Designing a minibinder against a bacterial DarT domain

The site on this bacterial DarT domain-containing protein posed a mixed chemical problem. Its short helical stretches and loops presented arginines, a lysine and several acidic side chains alongside proline, methionine and aromatic rings. A binder had to cover the nonpolar parts without leaving charges or backbone groups stranded, away from water and short of a partner. All the structures and effects on binding described here were computed with a predictive model, and none was measured.

Target sequence: MNREDVTELHFITAIDNVPSILDHGILSNRRATQLAHTSVAMEEVQDRRREKRIPGAGLLHEYANLYFDAHNPMLSRRRDRNDTICVLRIDHAVLDEPGVIVADRNAASDYVRFYTASAGIDALDRDLVFARFWTNADDPYEAMRRKSIKCAEVLVPNSVSSDLIIGAYVANQRALEVFEALGTRLPVVINSAMFF

Starting binder, 77 residues: DEEAIEALEEILEEVKEAPDLSNDAVFDLVELRILEAAIDGRISSEEMTEILNEIYHGVKNREDAIDFLREYIERLQ

The predicted pose of the binder on its target:
Amino acid sequence: MNREDVTELHFITAIDNVPSILDHGILSNRRATQLAHTSVAMEEVQDRRREKRIPGAGLLHEYANLYFDAHNPMLSRRRDRNDTICVLRIDHAVLDEPGVIVADRNAASDYVRFYTASAGIDALDRDLVFARFWTNADDPYEAMRRKSIKCAEVLVPNSVSSDLIIGAYVANQRALEVFEALGTRLPVVINSAMFF
Amino acid sequence: DEEAIEALEEILEEVKEAPDLSNDAVFDLVELRILEAAIDGRISSEEMTEILNEIYHGVKNREDAIDFLREYIERLQ
Repeated sequence: MNREDVTELHFITAIDNVPSILDHGILSNRRATQLAHTSVAMEEVQDRRREKRIPGAGLLHEYANLYFDAHNPMLSRRRDRNDTICVLRIDHAVLDEPGVIVADRNAASDYVRFYTASAGIDALDRDLVFARFWTNADDPYEAMRRKSIKCAEVLVPNSVSSDLIIGAYVANQRALEVFEALGTRLPVVINSAMFF
Repeated sequence: DEEAIEALEEILEEVKEAPDLSNDAVFDLVELRILEAAIDGRISSEEMTEILNEIYHGVKNREDAIDFLREYIERLQ
């Protein structure tokens, strides 16, 4: 796909994490775990990632991960928590930072390929990455492949600066009220179509 | 349709026999079993798509998944 196809990136998180994220940035899984005694929501994805090595770049859990599209299997798994989760909108300028890596699917997959940012964007299929449904496949193997591609990632060394966080999406009015109660200046809008 | 019904009844019974599974574990189990049934040719790709779409977009908990599977089986009969 083309660089212009990426208008923003997404980070899925509990609304309660937002003040810490605005203070510290979006931390790598390793650094977020060091803070986890104060936040439970970040522990769910770390075990497989802790062991995964990125060729020539180090351990996966030393990266902060962003999605190209938060309308994906990871957000679907959190649909019973739509009142308390949000999707942070990240400025696509993060792709220009040094050491940024693109994973062409779920970074923990055995079949993932890792790329530089420009090469990874070129290798991605926009129709698969931004698909509304990943189940529209001719057979179960293609369905599994499309599901993994929906989880394509941008991997940022150490952290994503809070200066790159440009807004948030929430699922509904209740989540909007929870988000606004934080008192942050971060713009928030309801985007029900993104959620499940 | 008889083989699809049988496959889906097996999945439904497996979910019912595991009352301690979390909602997420139920969704993972059903997803895995539906993919396996489609690989084995017991259900069609269209049936697979309909059921997986409901697992990802429609059902919210274990009870919804059980109700959906039961209703889907009834439609095939």

The starting design faced the target with its second and third helices. On helix 2, F27 lay against target R79, D28 formed a salt bridge with target R77, and E31 paired with both R77 and K147. Further along, binder L35, A38 and I39 gathered around target P140. Helix 3 ran past the target loop containing F133, W134 and T135, and the backbone near its end hydrogen bonded to target S76 and R79. Each design was made from the current lead and compared with it. Every change is to the binder.

1. D28W, in helix 2, reduced predicted binding. The aspartate had formed a salt bridge with target R77, whereas the tryptophan only packed against that arginine. Helix 3 also loosened: binder T49 and N53 stopped packing on target T135, and Y56 lost its backbone hydrogen bond to target R79. An indole can lie favorably against an arginine, but here it apparently did not make up for the charge pair and the contacts lost elsewhere. The starting design remained the lead.

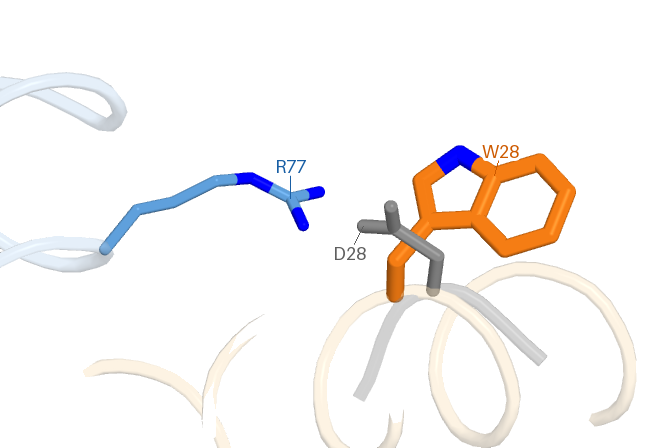
D28W beside target R77, with the old side chain in gray, the new one in orange and target residues in blue. Here and below, any dashes link polar atoms that lie close in one sampled model; only those that persist from model to model count as bonds in the text.

2. With E31T, also in helix 2, predicted affinity fell sharply. The glutamate had bridged to target R77 and K147, and with threonine in its place the model could not dock the binder with confidence. Threonine is short, neutral and branched close to the backbone, so the likely cause was the loss of an acidic partner for this basic part of the target, perhaps compounded by a poorer fit to the helix. The change was dropped.

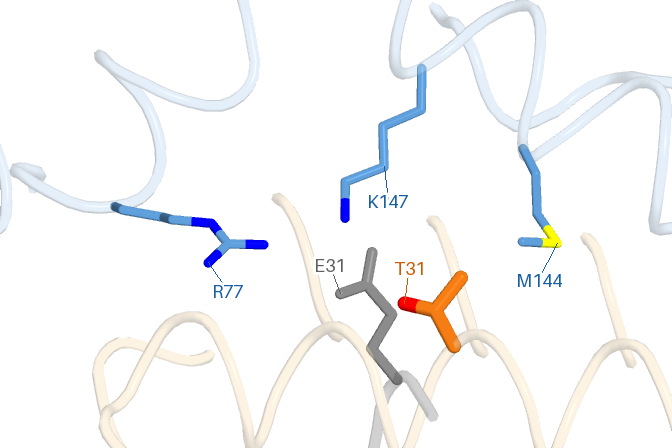
E31T with target R77, M144 and K147.

3. L52Y, in helix 3, was computed to be strongly unfavorable. Leucine had packed against target T135, and the tyrosine design gave no reliable complex to inspect. A plausible reading is that a long, rigid ring could not fit the space that leucine filled, and so held the helix away from the target loop. Leucine stayed.

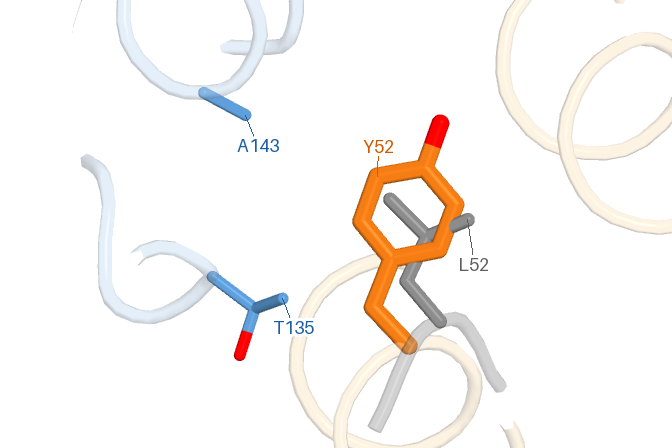
L52Y with target T135 and A143.

4. L35Y, in helix 2, left predicted binding essentially unchanged. Tyrosine packed on target P140 and M144 just as leucine had, and binder T49 picked up a contact with target N136. This nonpolar patch seemed to have room for a ring and to accept either kind of side chain, without rewarding the extra size. The current lead kept its leucine.

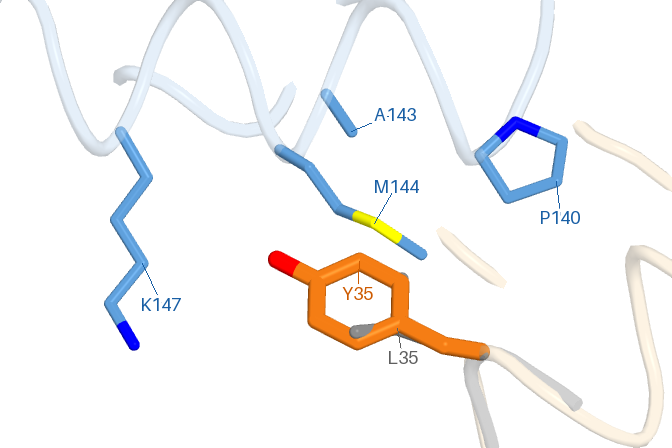
L35Y with target P140, A143, M144 and K147.

5. After D24G, near the start of helix 2, predicted affinity rose. The aspartate had only grazed target R77, and glycine did no more. The gains were in the neighbors: binder N23 made a new hydrogen bond to target D80, and D28 now packed against R77. Removing the side chain may have let this end of the helix settle closer, or removed a negative charge from the vicinity of D80. In either case the benefit appeared to be indirect. This design became the current lead.

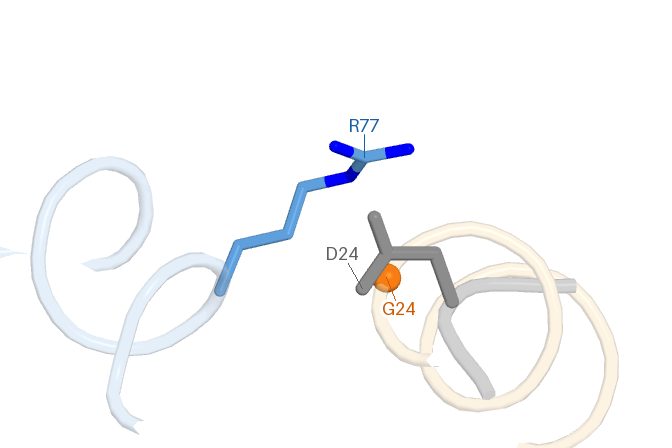
D24G near target R77.

6. The double change Y56N/H57Y, toward the end of helix 3, improved predicted binding. N56 kept the backbone hydrogen bonds to target S76 and R79 and the packing on W134 and T135, and it added a hydrogen bond to W134. Y57 retained the histidine's contacts with target F133, W134 and F196, but also packed on T135 and hydrogen bonded both to that threonine and to the backbone of W134 and T135. A small amide beside a ring tipped with a hydroxyl seemed well suited to a loop offering both aromatic surface and polar groups. Neither change was tested alone, so the credit belongs to the pair, and both were carried forward.

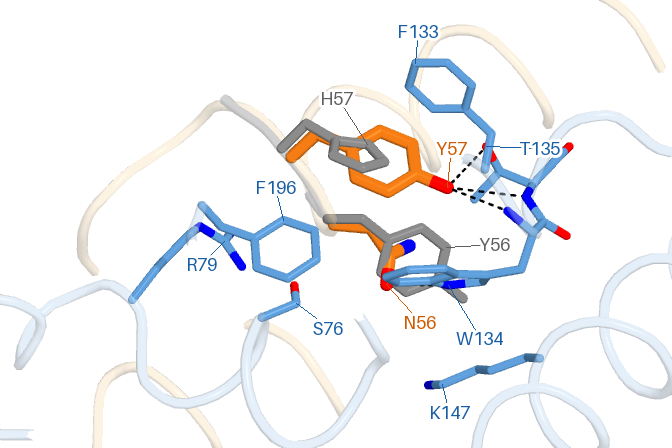
Y56N/H57Y with target S76, R79, F133, W134, T135, K147 and F196.

7. G58E, at the end of helix 3, made the binder much less likely to bind, by the model. Neither glycine nor glutamate held a steady contact with the target, yet the interface shifted. Binder I55 lost its backbone hydrogen bond to target R79, and N56 lost those to S76 and R79. Binder N23 and G24 gained backbone hydrogen bonds to target D80, and N23 packed on R79, but these evidently did not compensate. Glycine often ends a helix in a conformation that other residues adopt poorly, so replacing it probably disturbed the turn that presented the neighboring backbone to the target. Glycine was retained.

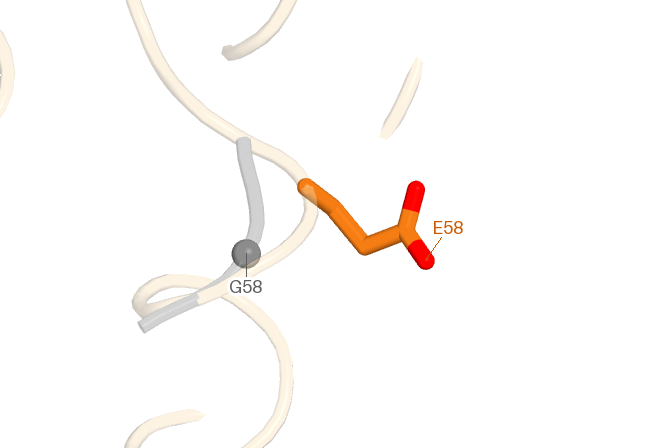
G58E with the two binders superposed and no target residue near enough to be drawn.

8. Predicted affinity fell with N23F, at the start of helix 2. Asparagine had packed on target D80 and hydrogen bonded to it. Phenylalanine spread across target R77, R79 and D80, touching more of the surface but giving up the hydrogen bond. Covering an aspartate with a ring that cannot donate such a bond probably cost more than the broader packing returned. The lead was not replaced.

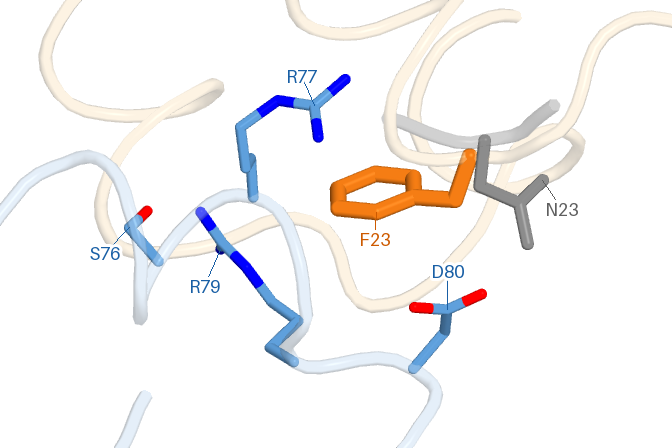
N23F with target S76, R77, R79 and D80.

9. E31D, in helix 2, was computed to be favorable. In the current lead, the glutamate had packed on target K147 and formed a salt bridge with it, and it no longer paired with R77. Aspartate kept the salt bridge and lost the packing, so the contacts alone did not explain the gain. A shorter acid has less freedom to lose on pairing, which may have helped. Together with E31T, this suggested that the carboxylate mattered more than the length of the side chain. The design became the new lead.

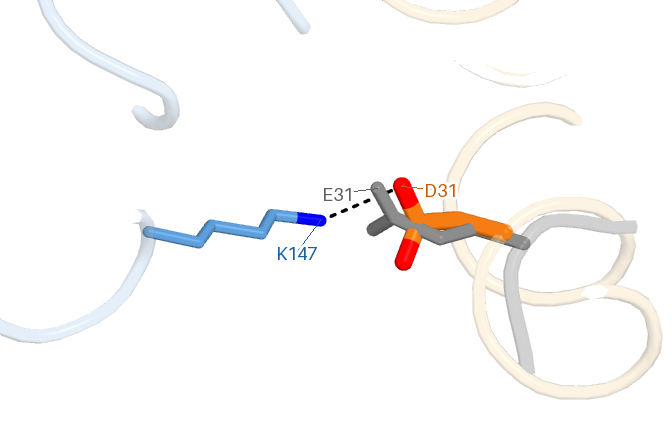
E31D beside target K147.

10. F27W/M48L, with one change in each interface helix, greatly reduced predicted binding. W27 kept the phenylalanine's packing on target R77 and R79 and extended to D80. L48 still touched target P140 but lacked the methionine's contact with D139. The larger ring may have crowded the charged patch, or the shorter, branched leucine may have fitted the loop less well than a flexible methionine. The two effects could not be separated, and neither change was kept.

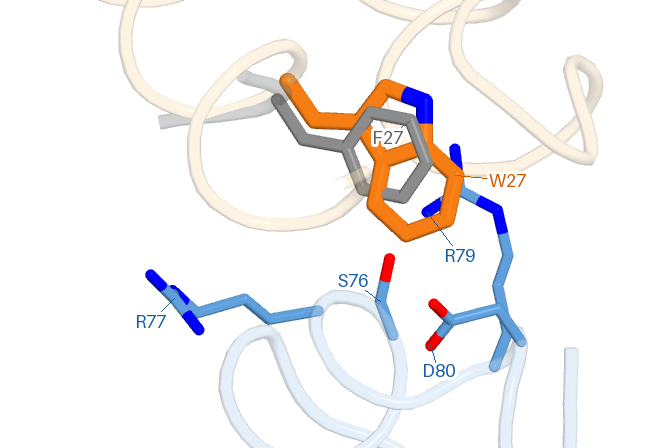
F27W with target S76, R77, R79 and D80.

11. For L52E, in helix 3, predicted affinity dropped steeply. Glutamate still packed on target T135, as leucine had, while binder M48 lost its contact with target D139. The likely penalty was a charge placed in a sheltered position with no salt bridge to offset the loss of water. Since tyrosine had also fared badly here, the position appeared to need both modest size and nonpolar character. Leucine again stayed.

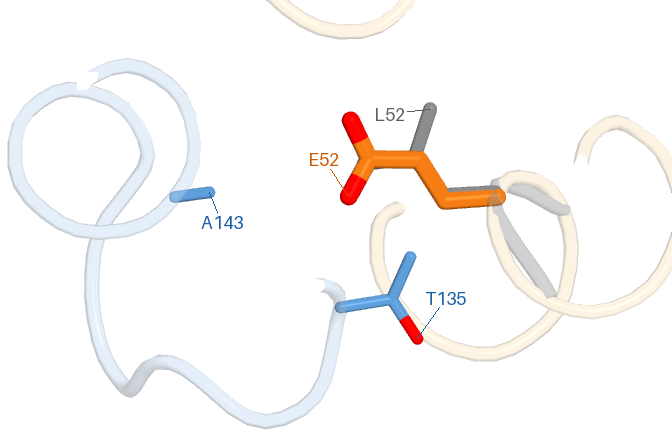
L52E with target T135 and A143.

12. By the model, A38I in helix 2 left the binder far less likely to bind. The alanine methyl had rested against target P140, and with isoleucine no dependable binding arrangement emerged. The helix probably passed too close to the proline to admit a branched side chain, however well its nonpolar character matched. The lead kept alanine.

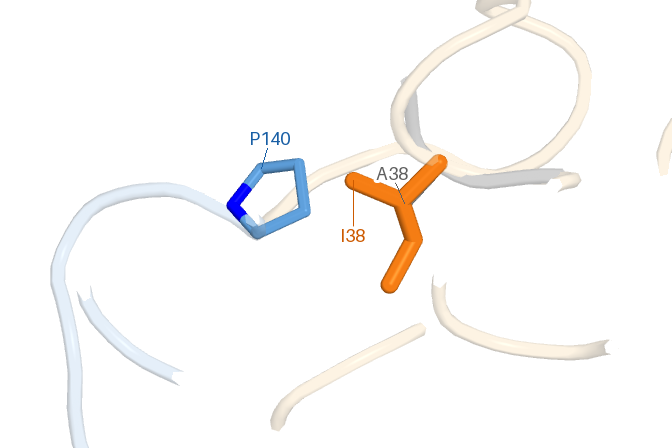
A38I near target P140, with the two designs superposed.

13. K60R, in the loop after helix 3, made no appreciable difference to predicted binding. Lysine had hydrogen bonded to the backbone of target F196. Arginine preserved that bond, added one to the backbone of target R79 and packed against it, but also brought its positive charge close to that of R79. The added contacts and the repulsion may have roughly cancelled. Lysine remained in the lead.

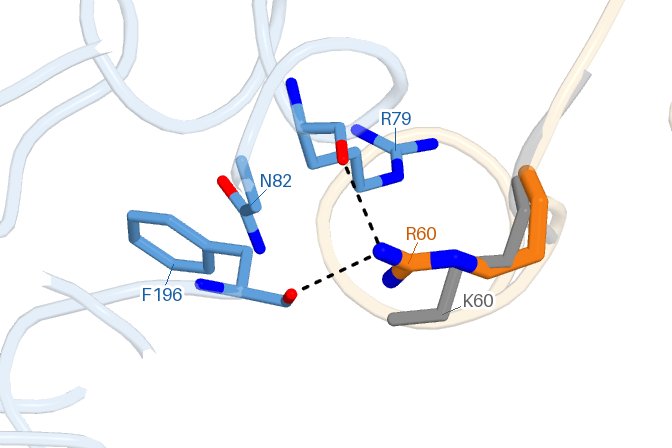
K60R with target R79, N82 and F196.

14. N56Y/Y57F, in helix 3, was computed to be highly unfavorable. The restored Y56 kept the backbone hydrogen bonds to target S76 and R79 and the packing on W134 and T135. It also reached P73 and K147, hydrogen bonding to the latter, but lost the hydrogen bond to W134. F57 still packed on target F133, W134 and F196, but lost the contact with T135 and all the hydrogen bonds that tyrosine had made to this loop. As with design 6, polar bonding to W134 and T135 seemed to matter more than aromatic coverage alone, although the share of each position remained unknown. N56 and Y57 were kept.

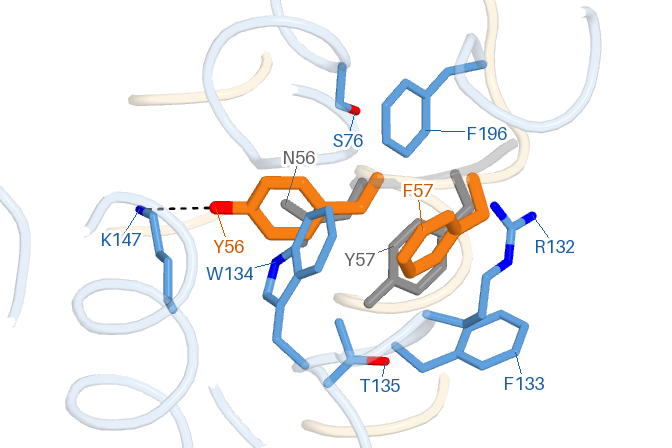
N56Y/Y57F with target S76, R132, F133, W134, T135, K147 and F196.

15. With K60Q, in the loop, predicted binding was reduced. Glutamine packed on target R79 and gave up the lysine's hydrogen bond to the F196 backbone. Nearby, binder N56 lost its hydrogen bond to target W134, and Y57 lost those to T135. A neutral amide was apparently a poorer anchor than a charged donor, and its effect seemed to spread into helix 3. The change was set aside.

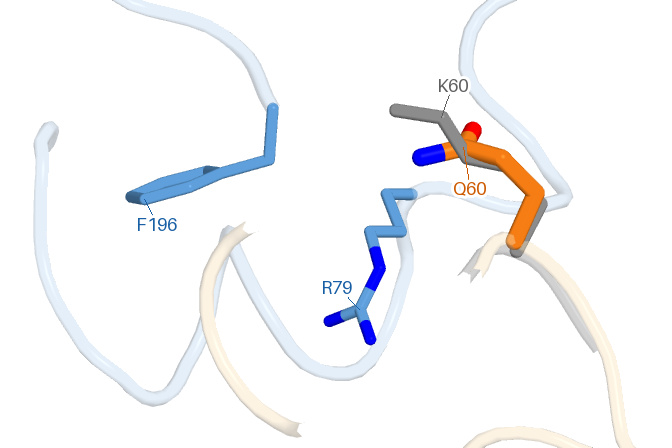
K60Q with target R79 and F196.

16. N23F was tried again, now on a lead carrying D31, and predicted affinity fell markedly. The ring once more traded the hydrogen bond to target D80 for packing across R77, R79 and D80. This time binder F27 also lost its contact with target R79, which may account for the larger penalty. Both backgrounds thus favored asparagine, and it stayed.

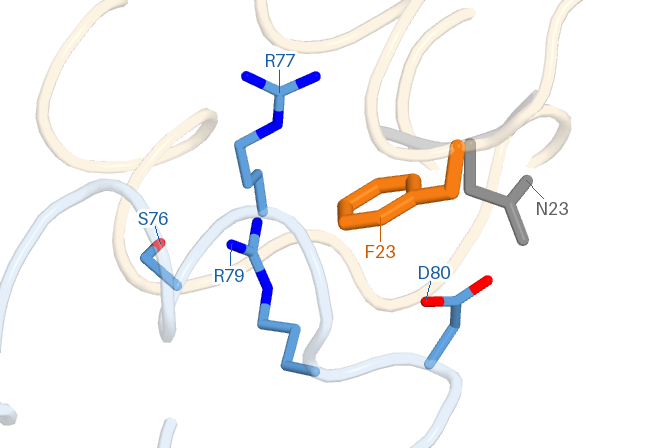
N23F in the D31 background, with target S76, R77, R79 and D80.

17. K60L, in the loop, lowered predicted binding severely. Leucine had no side-chain donor to replace the lysine's hydrogen bond to the target F196 backbone, and the model found no convincing placement for the binder. With arginine tolerated and glutamine unfavorable, the simplest inference was that this position needed a long, positively charged donor. Lysine was retained.

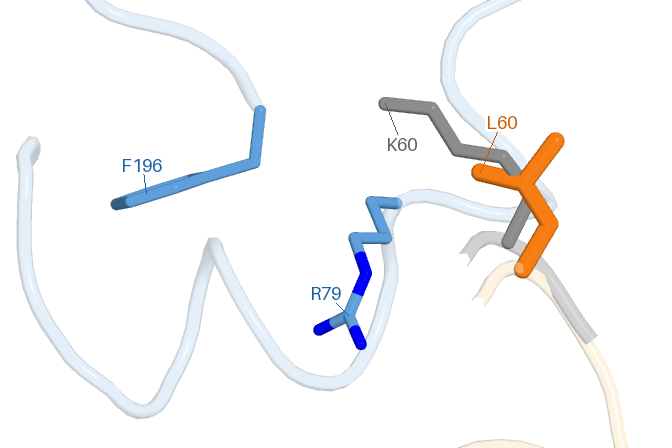
K60L near target R79 and F196, with the two designs superposed.

The best design overall was design 9, which carried D24G/E31D/Y56N/H57Y. Its predicted binding was far better than that of the starting design, and its interface was modelled with confidence.

Final binder: DEEAIEALEEILEEVKEAPDLSNGAVFDLVDLRILEAAIDGRISSEEMTEILNEINYGVKNREDAIDFLREYIERLQ

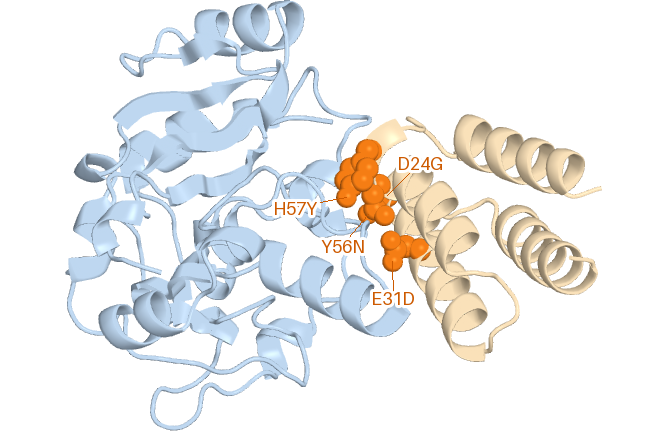
The whole final complex, with the target in pale blue, the binder in pale orange and the side chains that differ from the start as orange spheres.

Around the target's charged residues, the predictions favored specific polar partners: binder D28 for target R77, an acid at binder position 31 for K147, preferably aspartate, and N23 for D80. Binder F27 covered target R77 and R79. Along the target loop from F133 to T135, they favored the pair N56 and Y57, which combined packing with hydrogen bonds and was accompanied by a bond from binder N53 to T135. Lysine or arginine at binder position 60 suited the backbone of target F196.

The nonpolar contacts appeared to depend on fit. Around target P140, the predictions favored alanine at binder position 38 and accepted leucine or tyrosine at 35, with I39 and M48 completing the patch, while leucine at 52 suited target T135. Glycine was preferred at 24 and 58, probably for the way it let neighboring residues meet the target. The predictions argued against trading a salt bridge or hydrogen bond for a larger ring, adding bulk at 38 or 52, placing a charge at 52, and removing the charge at 31 or 60.